Researcher: The target is an anti-sigma factor antagonist: MPLHIETGEEKTVVTIAGEMTIYTAAELKQALTPLLYRQQELELDLSQVSEMDSAGLQLLLAAKKTALQGGYPLHLVMHSHAVLDALELCQLATFFGDPTLIPHPDHA

The starting antibody Fv, numbered sequentially along each chain, is: VH: EVQLVESGGGLVQPGGSLRLSCAASGFSLIFYGMHWVRQAPGKGLEWVASIYPIFDVTSYADSVKGRFTISADTSKNTAYLQMNSLRAEDTAVYYCARGPRVLESSYGNGDVFLYWGQGTLVTVSS VL: DIQMTQSPSSLSASVGDRVTITCRASQSISNYLAWYQQKPGKAPKLLIYSASTLQSGVPSRFSGSRSGTDFTLTISSLQPEDFATYYCQQSYSGNTFGQGTKVEIK

Modeller: All structures and binding effects here are computed predictions, with no experimental measurement behind them.

Researcher: How does heavy-chain Y52→I + V57→I, in CDR-H2, change binding?

Modeller: It erodes predicted binding. Position 52 still touches target L68, while 57 keeps target K65 and trades Q69 for L68. Losing the broad aromatic ring may matter, but the two effects cannot be separated.

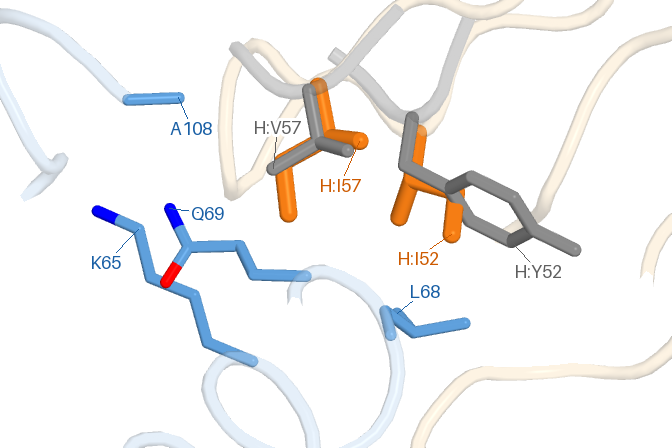
Heavy-chain Y52→I + V57→I near target K65, L68 and Q69, with old side chains gray, new ones orange and target residues blue. In every panel, a dashed line is a polar contact in that particular model; some don't hold up in repeat predictions, and the text doesn't count them.

Researcher: Does heavy-chain S105→V, in CDR-H3, make the binder stick better?

Modeller: No, predicted binding gets worse. Serine grazes the target from H75 to H79, whereas valine rests against H79 and the pose shifts. A branched, nonpolar group may fit poorly so close to that stretch.

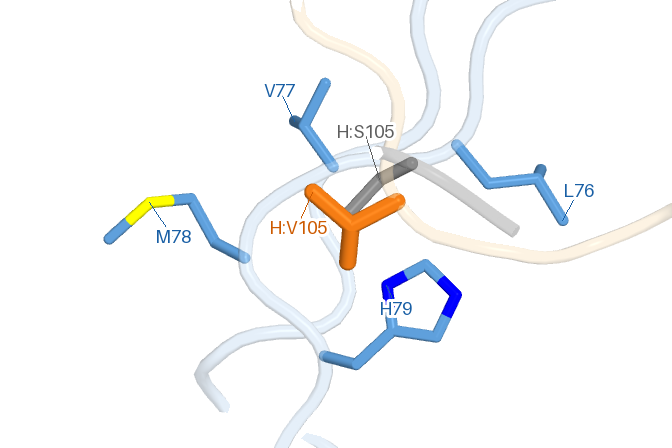
Heavy-chain S105→V beside target L76, V77, M78 and H79.

Researcher: Is heavy-chain F55→L, in CDR-H2, beneficial?

Modeller: Yes, it is predicted to be beneficial, and it becomes the incumbent. Leucine keeps target L61, K64 and K65, gives up L68, and adds a backbone hydrogen bond to K65. The smaller side chain probably settles better against this helix, where the lysine stems offer nonpolar surface.

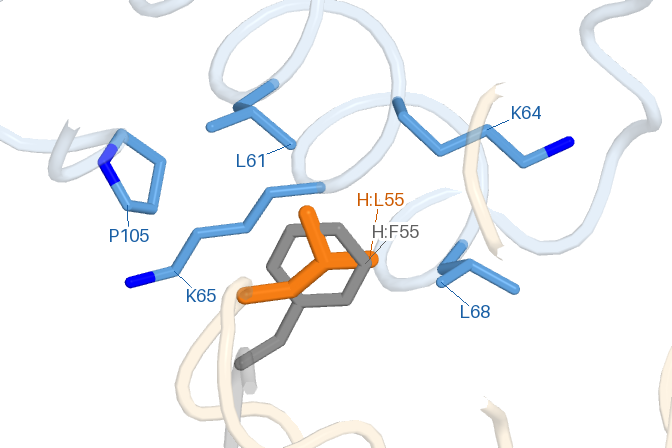
Heavy-chain F55→L beside target L61, K64, K65 and L68.

Researcher: Does heavy-chain S28→L, in CDR-H1, reduce the hold on the target?

Modeller: No, the predicted hold is unaffected, so the incumbent stays. Serine only brushes target T94, while leucine lies against T94 and F95, without evident benefit.

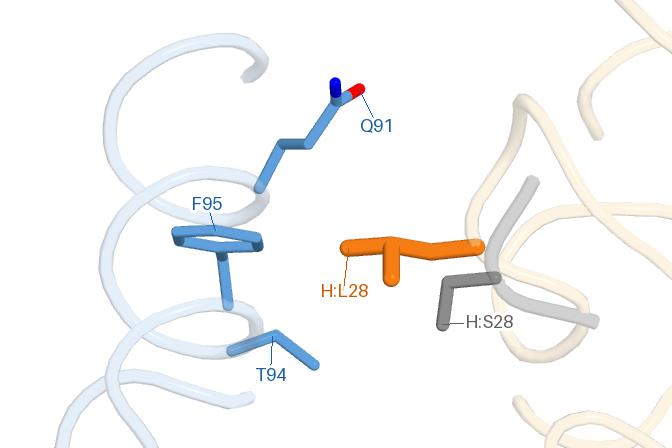
Heavy-chain S28→L near target Q91, T94 and F95.

Researcher: Is heavy-chain R101→N, in CDR-H3, bad news?

Modeller: No, the prediction is good news, and it is carried forward. Arginine hydrogen-bonds to target Q91, which asparagine hardly reaches. However, heavy-chain V102 gains a backbone hydrogen bond to target K64, and heavy-chain V57 gains target L68 and Q69. Removing the long, charged side chain may let the loops seat better.

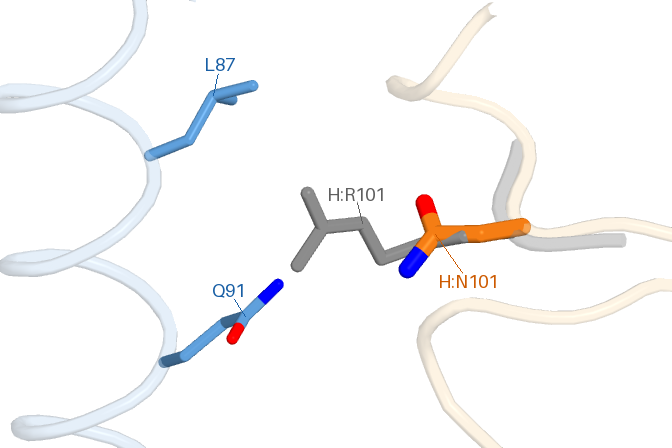
Heavy-chain R101→N near target L87 and Q91.

Researcher: What does heavy-chain I54→Q + L103→F do to binding?

Modeller: It weakens predicted binding. Glutamine keeps target L61 but exchanges nonpolar contact with I102 for a hydrogen bond to P103's backbone. Phenylalanine retains the leucine's contacts and adds target L57, while heavy-chain V102 loses its bond to target K64. Either added polarity or added bulk could be responsible.

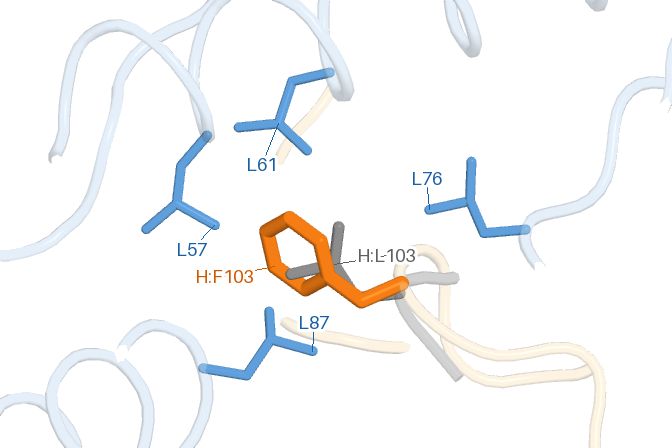
Heavy-chain L103→F among target L57, L61, L76 and L87.

Researcher: Does heavy-chain I54→S + V57→T improve binding?

Modeller: No, it makes predicted binding worse. Serine loses target I102 and scarcely meets L61, while threonine keeps L68 but loses K65 and Q69. Together, these polar replacements appear to thin the nonpolar cover that CDR-H2 gives the helix.

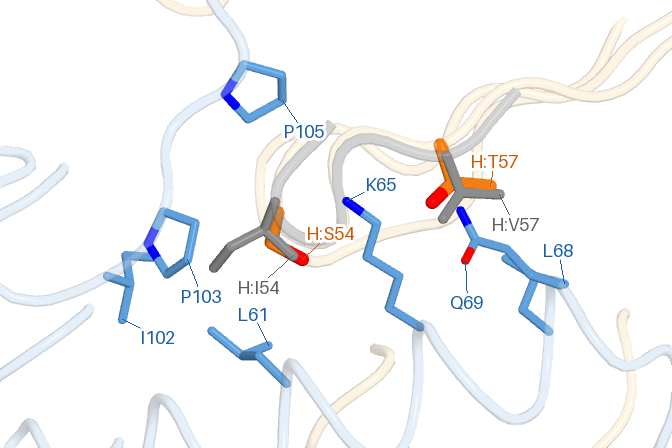
Heavy-chain I54→S + V57→T near target L61, K65, L68, Q69 and I102.

Researcher: Can heavy-chain L55→H + light-chain S30→N be regarded as beneficial?

Modeller: No, it is predicted to be highly detrimental. Histidine adds target L68 and a hydrogen bond to L61's backbone. Asparagine, in CDR-L1, touches target E10 and hydrogen-bonds to E41, which serine only skimmed. Heavy-chain V57 loses target L68, and heavy-chain V102 its bond to target K64. Burying polar histidine may be costly, though neither substitution is isolated.

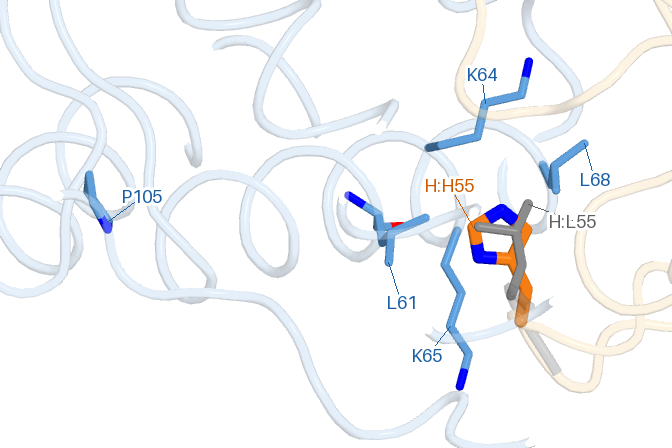
Heavy-chain L55→H beside target L61, K64, K65 and L68.

Researcher: Does heavy-chain L55→Y + light-chain Y32→H loosen the hold?

Modeller: Yes, the modelled hold is greatly reduced. The new tyrosine adds target L68, and the histidine keeps target E41 and P73 while adding H75. The contacts do not explain such a drop, although a ring at heavy-chain 55 again accompanies a poorer result.

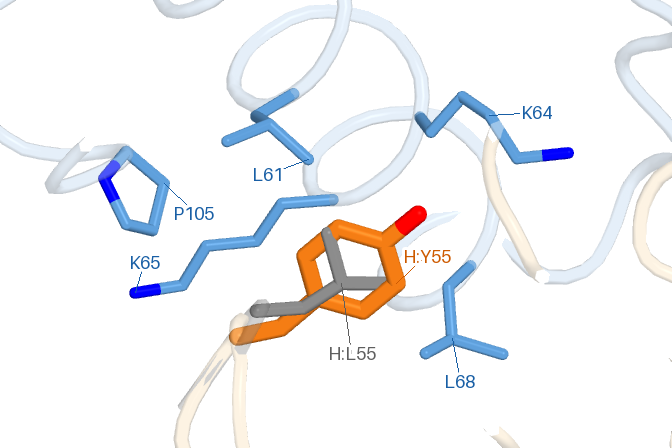
Heavy-chain L55→Y beside target L61, K64, K65 and L68.

Researcher: Is heavy-chain S28→L bad news now that heavy-chain N101 is in place?

Modeller: No, the prediction is neither good nor bad, and it is not kept. Leucine again turns a glancing contact with target T94 into packing against T94 and F95, a patch that seems to contribute little.

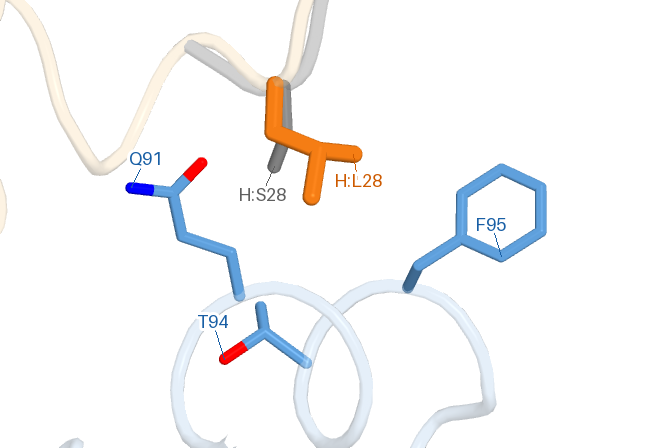
Heavy-chain S28→L near target Q91, T94 and F95.

Researcher: How does heavy-chain Y52→L alone change binding?

Modeller: It sharply erodes predicted binding. Tyrosine rests on target L68, but leucine hardly reaches it. Heavy-chain V57 loses target Q69, and hydrogen bonds from heavy-chain V102 to target K64 and from light-chain S93 to target G71 disappear. The ring probably braces the wider interface, which would also fit the earlier isoleucine result.

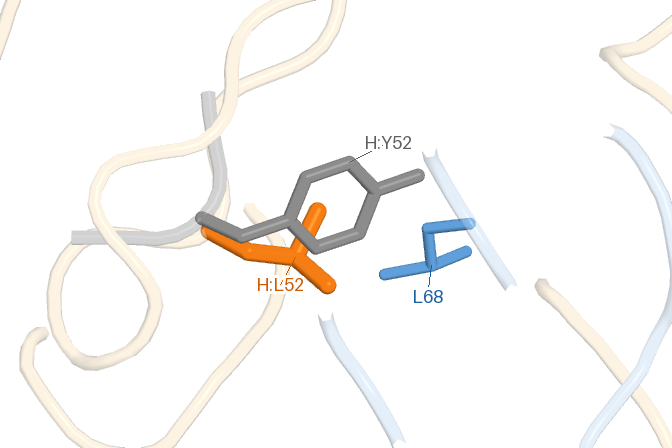
Heavy-chain Y52→L beside target L68.

Researcher: Does light-chain N31→S, in CDR-L1, make the binder stick better?

Modeller: No, predicted binding stays roughly where it was. Neither residue touches the target consistently. A salt bridge appears between light-chain R66 and target E10, but it also appears in poorer variants.

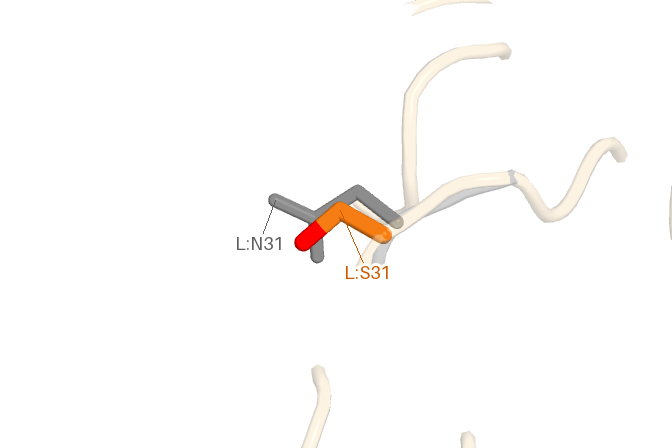
Light-chain N31→S, with no target residue close enough to be drawn.

Researcher: Is heavy-chain S28→L + light-chain Y32→M beneficial?

Modeller: Yes, it is predicted to be beneficial, and the pair enters the incumbent. Leucine covers target T94 and F95 as before. Methionine gives up tyrosine's packing and hydrogen bond with target E41, keeps P73 and gains H75. The pose shifts, and framework heavy-chain T74 hydrogen-bonds to target D106, though heavy-chain D73 brings a like charge nearby. Since leucine alone changes little, flexible methionine plausibly permits a better fit, but it is never tried alone.

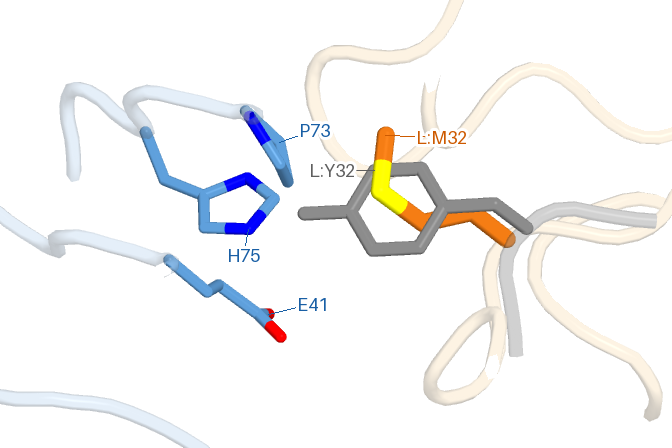
Light-chain Y32→M near target E41, P73 and H75.

Researcher: Does the reversion heavy-chain L55→F reduce the hold?

Modeller: Yes, the predicted hold is reduced. Phenylalanine adds packing against target K65 and L68, while heavy-chain T74 loses its bonds to target D106. Both side chains allow the backbone hydrogen bond to K65, so leucine's advantage more likely lies in its shape.

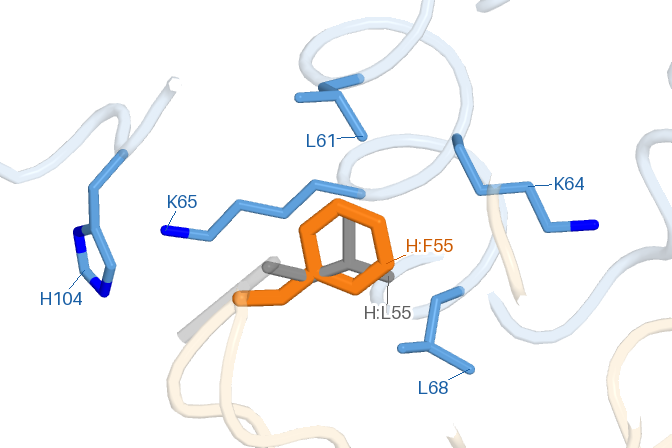
Heavy-chain L55→F beside target L61, K64, K65 and L68.

Researcher: Is heavy-chain L55→E bad news?

Modeller: Yes, the prediction is very bad news. Leucine lies against target L61 and K64, but glutamate yields no reliable pose, so its contacts are unknown. Despite the nearby lysines, this spot probably needs nonpolar packing and penalizes a buried charge.

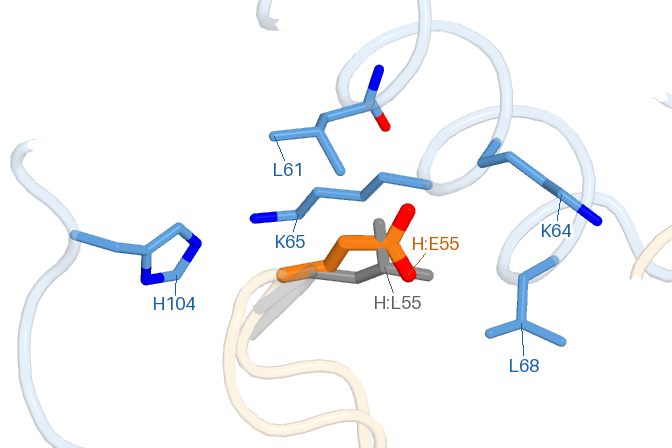
Heavy-chain L55→E laid onto the incumbent's pose, near target L61, K64, K65 and L68.

Researcher: What does heavy-chain F31→Y, in CDR-H1, do to binding?

Modeller: It leaves predicted binding as is. Both rings sit against target C90, Q91 and T94, and tyrosine adds hydrogen bonds to T94 and C90's backbone. These may merely replace bonds to water, or be offset by heavy-chain T74 losing its bonds to target D106.

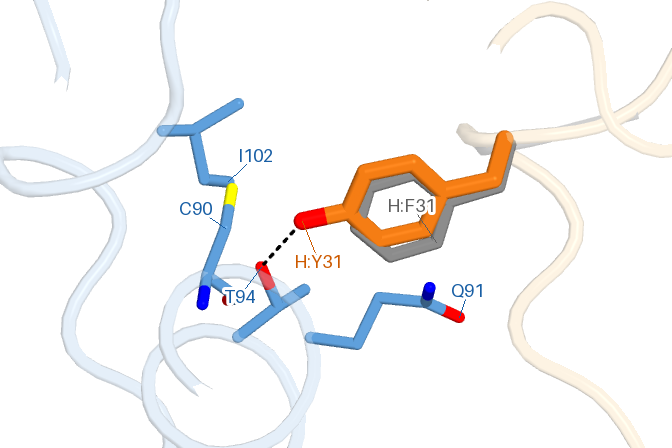
Heavy-chain F31→Y beside target C90, Q91 and T94.

Researcher: Does heavy-chain I51→N, in CDR-H2, improve binding?

Modeller: No, predicted binding stays about level. Isoleucine touches target H107, whereas asparagine has no lasting contact, and the bonds to target D106 vanish again. The target's tail therefore seems dispensable.

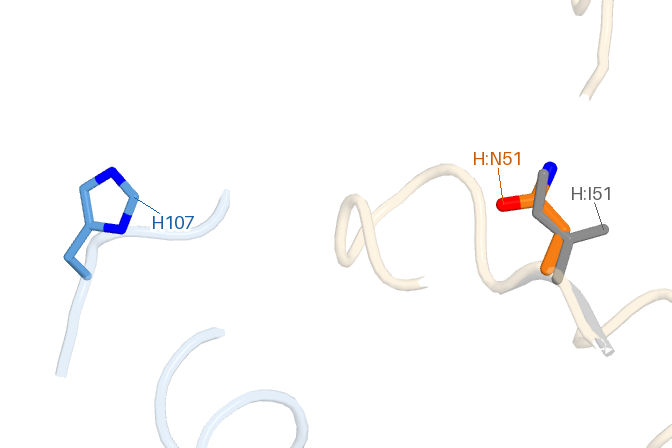
Heavy-chain I51→N near target H107.

Researcher: Can heavy-chain L28→T be regarded as beneficial?

Modeller: No, it is predicted to be inconsequential. Threonine abandons target F95 and only grazes T94, and the bonds to target D106 are lost. This supports the inference that light-chain M32 supplies most of the earlier pair's gain.

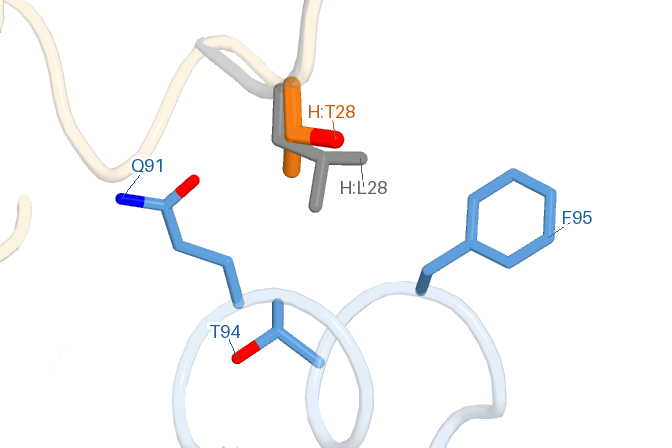
Heavy-chain L28→T near target Q91, T94 and F95.

Researcher: Which design is best overall?

Modeller: The incumbent, with heavy-chain S28→L + F55→L + R101→N and light-chain Y32→M. It is predicted to bind far better than the start, with a confidently modelled interface.

Its sequence is: VH: EVQLVESGGGLVQPGGSLRLSCAASGFLLIFYGMHWVRQAPGKGLEWVASIYPILDVTSYADSVKGRFTISADTSKNTAYLQMNSLRAEDTAVYYCARGPNVLESSYGNGDVFLYWGQGTLVTVSS VL: DIQMTQSPSSLSASVGDRVTITCRASQSISNMLAWYQQKPGKAPKLLIYSASTLQSGVPSRFSGSRSGTDFTLTISSLQPEDFATYYCQQSYSGNTFGQGTKVEIK

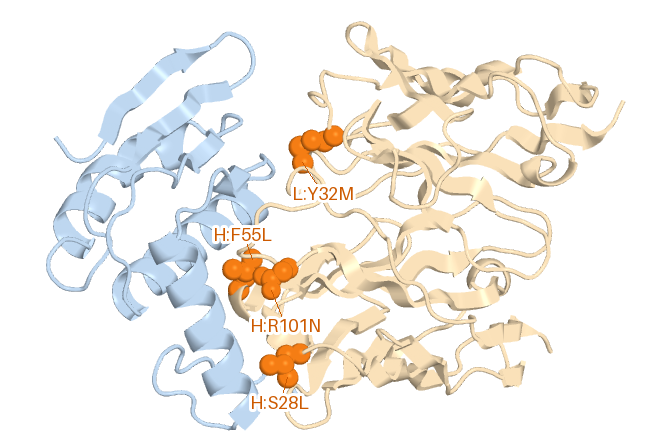
The whole final complex, with the target pale blue, the binder pale orange and side chains that differ from the start as orange spheres.

Researcher: What does this target want from a binder?

Modeller: The predictions favor close nonpolar packing along the target helix bearing L61, K64, K65 and L68. That means an aromatic tyrosine at heavy-chain 52 and leucine at 55. The evidence for heavy-chain I54, V57 and L103, the last meeting target L61 and L87, comes only from paired substitutions.

Elsewhere, they favor short asparagine over arginine at heavy-chain 101, small serine at heavy-chain 105, and probably methionine at light-chain 32, against target P73 and H75. Heavy-chain 28, 31 and 51 and light-chain 31 tolerate the changes tried.

They argue against rings or negative charge at heavy-chain 55, aliphatic replacements at 52, valine at 105, and making 54 and 57 both polar. Extra contacts and hydrogen bonds alone are a poor guide to predicted binding on this surface.